# Editing a nanobody against ADP-ribosylation factor 1

A surface that mixes charged side chains, nonpolar patches and exposed backbone poses a chemical problem: a binder must cover the nonpolar parts without stranding polar groups away from water. This site on ADP-ribosylation factor 1 from Brassica rapa subsp. pekinensis presented such a mixture across helices, a loop and a strand.

Target sequence: GILFTRMFSSVFGNKEARILVLGLDNAGKTTILYRLQMGEVVSTIPTIGFNVETVQYNNIKFQVWDLGGQTSIRPYWRCYFPNTQAVIYVVDSSDTDRIGVAKEEFHAILEEEELKGAVVLIFANKQDLPGALDDAAVTEALELHKIKSRQWAIFKTCAVKGEGLFEGLDWLSNTLKSGSG

Starting nanobody: EVQLVESGGGLVKPGGSLRLSCAASGRTSSTENMAWFRQAPGKEREFVSAILRDGYTYYADSVKGRFTISRDNAKNSLYLQMNSLRAEDTAVYYCAAQTAQTNIYYEKAYDYWGQGTLVTVSS

In silico complex, binder last:
Amino acid sequence: GILFTRMFSSVFGNKEARILVLGLDNAGKTTILYRLQMGEVVSTIPTIGFNVETVQYNNIKFQVWDLGGQTSIRPYWRCYFPNTQAVIYVVDSSDTDRIGVAKEEFHAILEEEELKGAVVLIFANKQDLPGALDDAAVTEALELHKIKSRQWAIFKTCAVKGEGLFEGLDWLSNTLKSGSG
Amino acid sequence: EVQLVESGGGLVKPGGSLRLSCAASGRTSSTENMAWFRQAPGKEREFVSAILRDGYTYYADSVKGRFTISRDNAKNSLYLQMNSLRAEDTAVYYCAAQTAQTNIYYEKAYDYWGQGTLVTVSS
Repeated sequence: GILFTRMFSSVFGNKEARILVLGLDNAGKTTILYRLQMGEVVSTIPTIGFNVETVQYNNIKFQVWDLGGQTSIRPYWRCYFPNTQAVIYVVDSSDTDRIGVAKEEFHAILEEEELKGAVVLIFANKQDLPGALDDAAVTEALELHKIKSRQWAIFKTCAVKGEGLFEGLDWLSNTLKSGSG
Repeated sequence: EVQLVESGGGLVKPGGSLRLSCAASGRTSSTENMAWFRQAPGKEREFVSAILRDGYTYYADSVKGRFTISRDNAKNSLYLQMNSLRAEDTAVYYCAAQTAQTNIYYEKAYDYWGQGTLVTVSS
């Protein structure tokens, strides 16, 4: 809604910017986009085996796809890395069987040269589900404290109820303003 | 609104020990992780040690095995036990606190800071 619009309206001025929203399938990425109500979601018809959802808000593109899958499509992800100011990484906190895979994909994407300058926001999502790991447990499982030179934060979220999203995006907005100033 | 006040600094000989304390007051329930940083004359402030909300501890390589961080939540206090002190440990030591789970090594990720306490290690 209007609060999220106000958060980002002054962050980048007229510069084109990109925010990636990444995570394994079923992490809740699409629900987060719809809860934010920043614009119309446009799905790209896949030519090469992965689907990208795009939400355009003024000069900012939010672009979303699933990590994992076939290694042959991963080189095509690089088309989306230039001008990326932030990566929002969404984790299904209740899917403890796959959190090791989420860790591996997370650290691999952060090694990409075009993403070295990006600020990282982690959503430990699906906090409403039984057995969900809290933010401290997800921090441990993803080994976030190995990240020393990059700004990151983790927030507990329940995207279906909209809980925690404002706090995380507020942190992200303020962090991006500080970095640009 | 958290206030942090350090104490326990002073002059000590090489090989000696000191214990620093940091008393937290105000809205201390909003704090997550706490840390010690230090700044030697003419140098940038550097990470020394952190203790997370869940009790895990982290140390700079230069102090591992000599310094021990601890936290007493009932007293809202943070401590740094410093043993086997060396001349290069001479610095102003700062207590710091975070209000989010975030990068513990990055000083700009700390929302509250104390005034500092001077530790001098000299013969």

All structures and changes in binding were computed, with none measured experimentally. Residues are numbered sequentially along each chain, without an antibody numbering scheme.

## T102->Y/Y106->T

This pair of CDR3 edits was predicted to be damaging relative to the starting design. Binder T102 had hydrogen-bonded to the backbone of target W152; tyrosine lost that bond, kept contact with target A153 and reached W171. Binder Y106 had rested against target Q151, whereas threonine only grazed K148 and S149. Either loss could have been responsible.

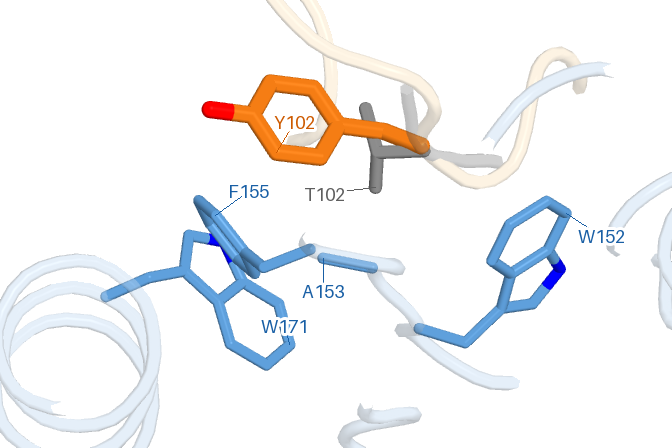
T102->Y beside target W152, A153, F155 and W171, with the old side chain gray, the new one orange and target residues blue. Each close-up shows one of several predicted models, with close polar atoms joined by dashes; the text follows the consensus of the predictions, so the two can differ.

## T102->G

The edit T102->G was predicted to be tolerated, with binding about unchanged. Glycine gave up the hydrogen bond to target W152 and made little contact, suggesting that the threonine side chain was dispensable. The starting design was retained.

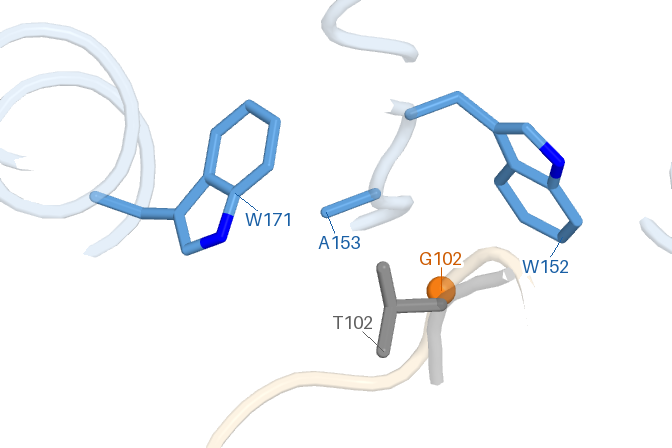
T102->G with target W152, A153 and W171.

## A100->I/T102->F

Computed binding went down sharply with A100->I/T102->F. Binder A100 had only brushed target F155, while T102 lay against target A153. Two larger side chains may have crowded the strand, but the mutant could not be placed reliably enough to tell.

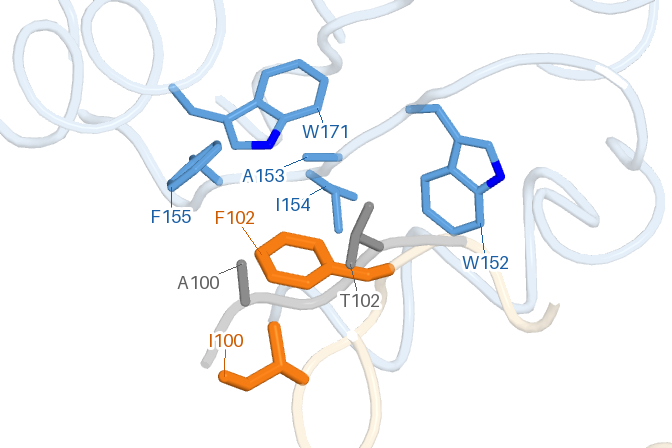
A100->I/T102->F with target W152, A153, I154, F155 and W171.

## T102->V/Y105->W

Combining T102->V with Y105->W gave a large predicted loss. Valine lacked the hydroxyl that had bonded to target W152, and tryptophan enlarged a CDR3 ring that had leaned on target K148. No dependable binding geometry emerged, and the two effects could not be separated.

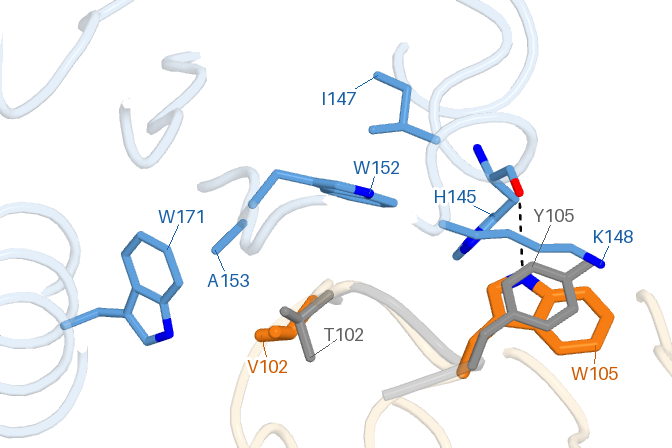
T102->V/Y105->W with target H145, I147, K148, W152, A153 and W171.

## N103->Y

The single CDR3 edit N103->Y was predicted to be severely damaging. Asparagine had hydrogen-bonded to the backbone of target I147, K148 and R150 while touching W152. Its compact amide can both donate and accept hydrogen bonds, in an arrangement that tyrosine probably could not reproduce. The mutant's placement was uncertain.

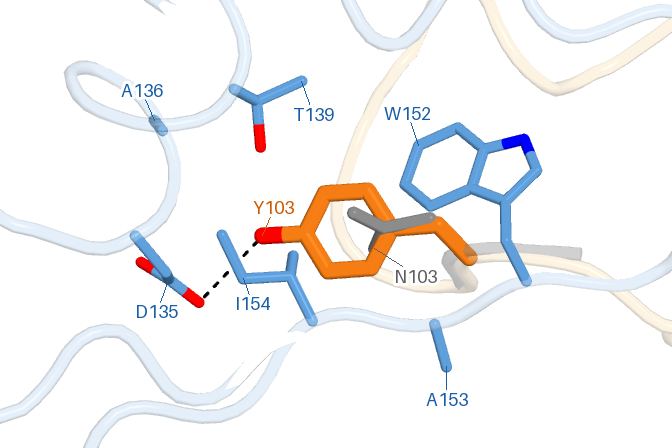
N103->Y, with the old binder overlaid on the new pose, near target D135, A136, T139, W152, A153 and I154.

## Y106->I

Predicted affinity increased with Y106->I. Tyrosine had contacted target Q151, and isoleucine lay against both S149 and Q151. Its branched hydrocarbon may have fitted this loop better than the flat ring or the smaller threonine tried earlier. This mutant became the best design so far.

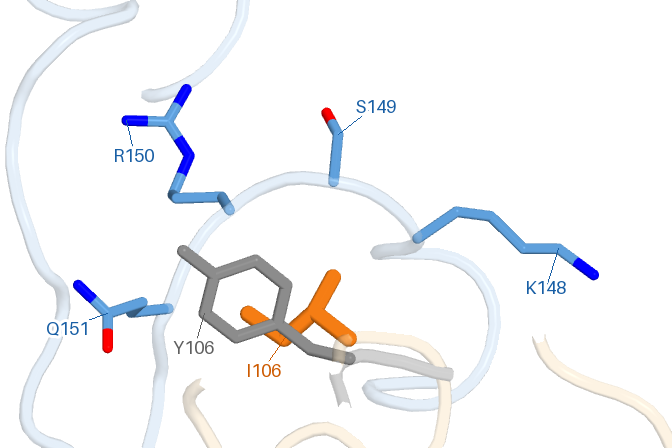
Y106->I with target K148, S149, R150 and Q151.

## Q101->L/T102->G

Adding Q101->L/T102->G brought a slight predicted gain. At binder position 101 in CDR3, leucine preserved the backbone-to-backbone hydrogen bond with target I154 and nestled among D135, A136, T139, W152 and I154. Glycine again surrendered the bond to target W152. Since T102->G alone had been neutral, leucine's packing was the likelier cause. Both edits were carried forward alongside Y106->I.

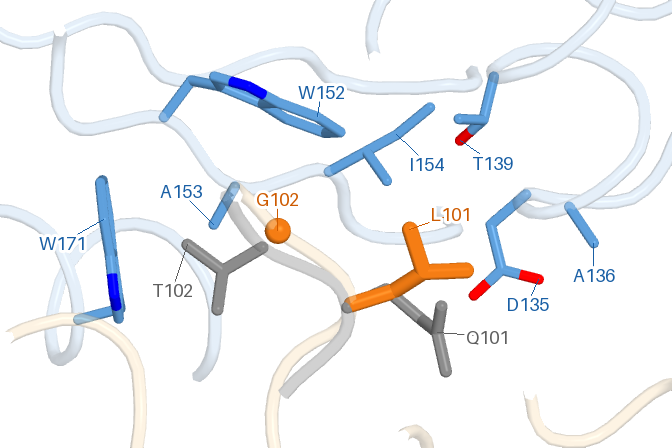
Q101->L/T102->G with target D135, A136, T139, W152, A153, I154 and W171.

## Y105->D

With Y105->D, predicted affinity decreased steeply. Aspartate replaced the ring's packing against target K148 with a salt bridge. Meanwhile, binder N103 lost its bond to target I147, and binder L101 lost contact with target T139 and W152. An exposed ion pair apparently could not repay the lost packing and hydrogen bonding.

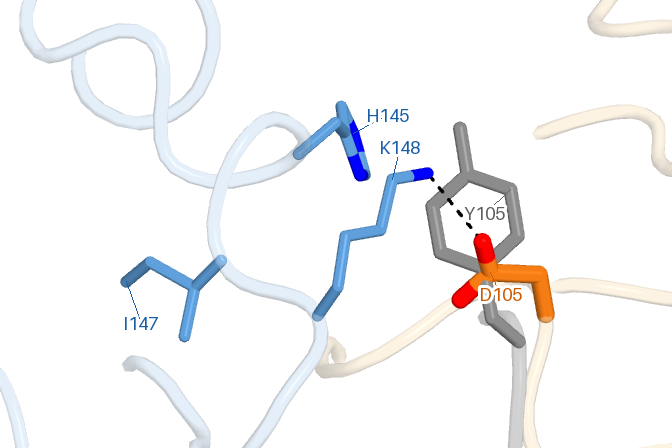
Y105->D with target H145, I147 and K148.

## L101->M/K108->Y

The mutant L101->M/K108->Y showed a slight predicted loss. Methionine kept the backbone bond to target I154 but lacked leucine's contacts with T139 and W152. At binder position 108 in CDR3, both lysine and tyrosine touched target Q151. Reduced packing at 101 may have mattered, although neither edit was tested alone.

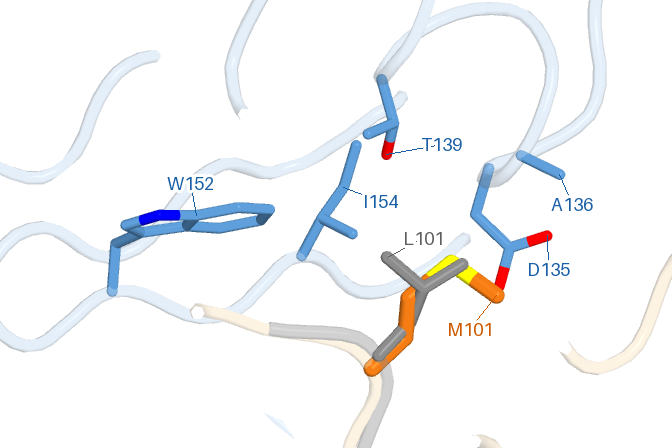
L101->M with target D135, A136, T139, W152 and I154.

## N103->D/Y105->H

Together, N103->D/Y105->H were predicted to be highly damaging, and no trustworthy complex was obtained. Aspartate lacks the amide donor that asparagine probably offered to the target loop's backbone carbonyls. Histidine also had less surface than tyrosine to lay against target K148, so both edits could have contributed.

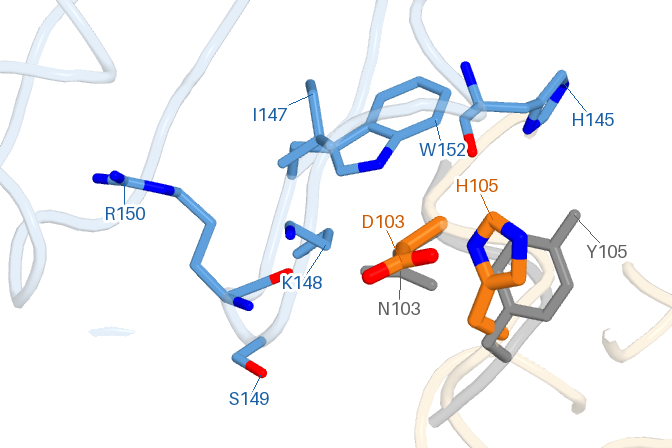
N103->D/Y105->H with target H145, I147, K148, S149, R150 and W152.

## L52->E

Computed binding stayed about level after L52->E in CDR2. Glutamate exchanged leucine's packing against target H145 for a hydrogen bond, while binder L101 lost contact with target T139 and W152. These changes may have offset each other, and the edit was not kept.

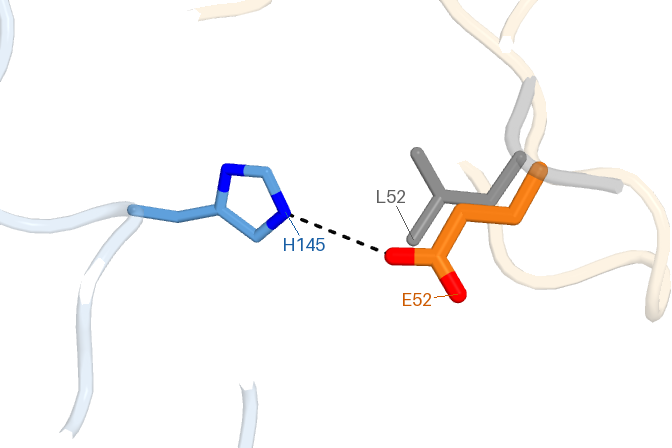
L52->E with target H145.

## Y58->N/G102->W

A large predicted loss followed Y58->N/G102->W. The first edit removed a CDR2 ring that had rested on target H145, and the second put the largest side chain beside target W152 and A153. Crowding was plausible, but the modelled arrangement was too uncertain to establish a cause.

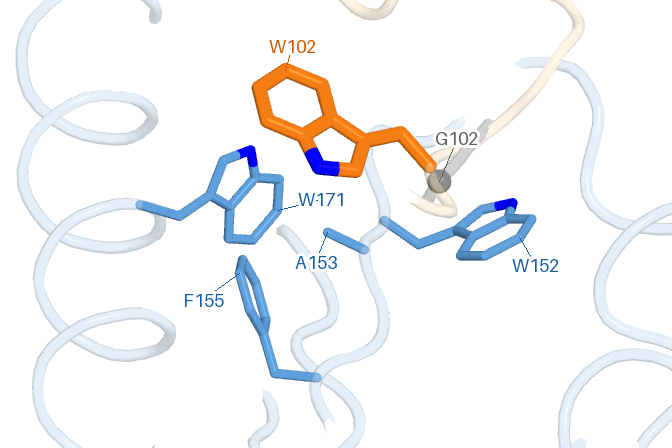
G102->W with target W152, A153, F155 and W171.

## L101->F

The edit L101->F was predicted to be advantageous. Phenylalanine retained the backbone bond to target I154 and contacts with A136, T139 and I154, though not those with D135 and W152. The contacts alone did not explain the gain; perhaps the rigid ring fitted better between helix and strand. This mutant became the best design so far.

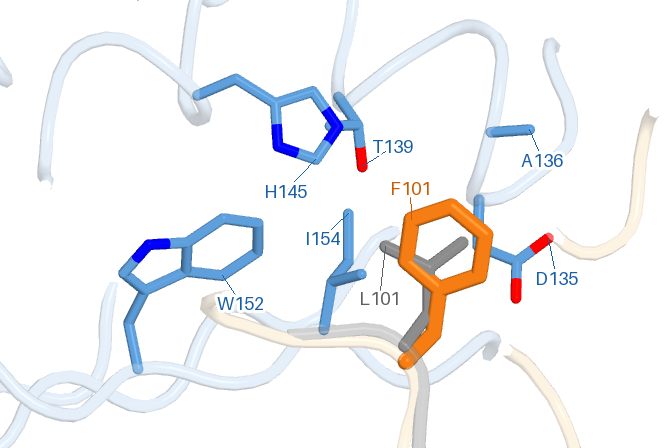
L101->F with target D135, A136, T139, H145, W152 and I154.

## F101->L/G102->T

Computed binding went down with F101->L/G102->T. Threonine restored the hydrogen bond to target W152, but leucine did not reach target T139, and binder R53 lost its salt bridge with target D135. Given the preceding comparison, removing phenylalanine could have been enough to cause the decline.

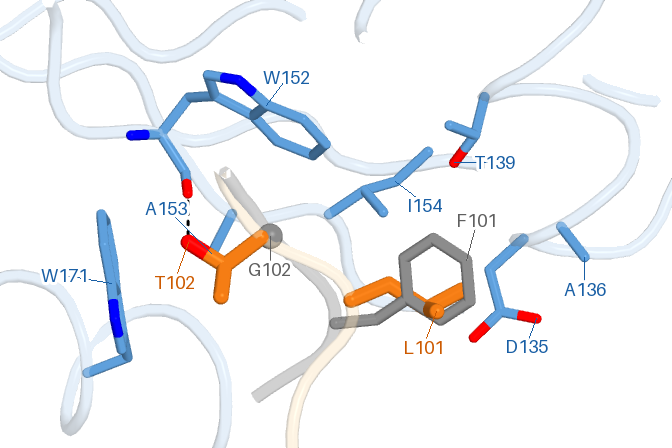
F101->L/G102->T with target D135, A136, T139, W152, A153, I154 and W171.

## A100->R/F101->L

Predicted affinity decreased greatly with A100->R/F101->L. Binder A100 had sat against target W171, whereas arginine lay against F155. Leucine again missed target T139, and binder R53 and I106 lost their contacts with target D135 and S149, respectively. The loss exceeded the earlier difference between leucine and phenylalanine, suggesting that a long, charged side chain suited position 100 poorly.

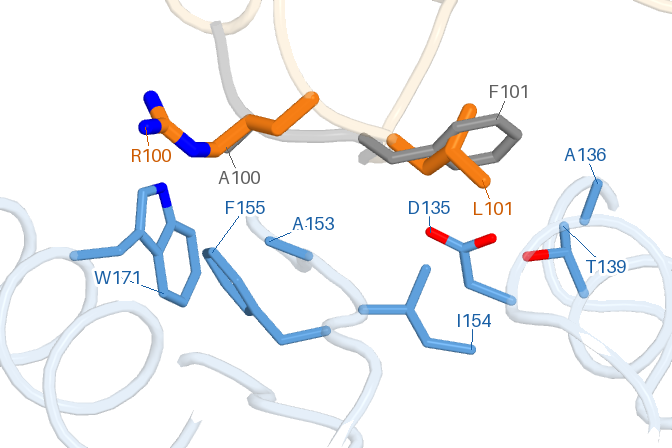
A100->R/F101->L with target D135, A136, T139, A153, I154, F155 and W171.

## Q101->F/T102->G/Y106->I

The best design overall carried Q101->F/T102->G/Y106->I. Its predicted binding was far better than that of the start, and its interface was modelled with confidence.

Final sequence: EVQLVESGGGLVKPGGSLRLSCAASGRTSSTENMAWFRQAPGKEREFVSAILRDGYTYYADSVKGRFTISRDNAKNSLYLQMNSLRAEDTAVYYCAAQTAFGNIYIEKAYDYWGQGTLVTVSS

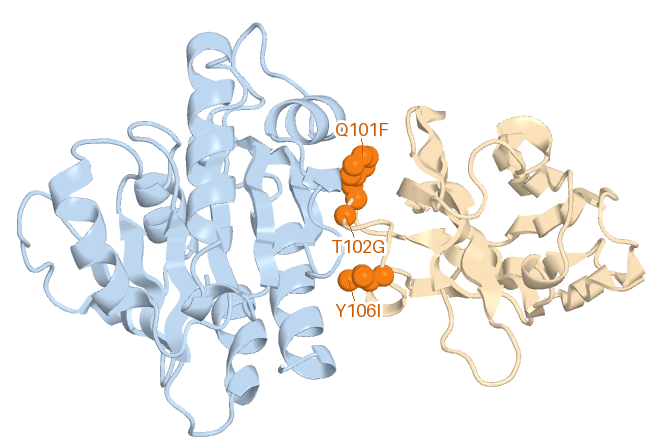
The whole final complex, with the target pale blue, the binder pale orange and side chains that differ from the start as orange spheres.

The predictions favored an interface carried mainly by CDR3. Binder position 101 did best as phenylalanine, covering target A136, T139 and I154 while pairing with the strand's backbone. At the target loop, they favored the amide of binder N103 for backbone hydrogen bonds, Y105 against target K148, and branched, nonpolar I106 against target S149 and Q151. In CDR2, R53 paired with target D135, and L52 and Y58 met target H145, with glutamate also tolerated at 52.

Small residues were favored at binder positions 100 (alanine) and 102 (glycine or threonine), although the alternatives were tested only in pairs. The predictions argued against adding bulk there, replacing N103, or trading the ring of Y105 for a negative charge, even one that formed a salt bridge.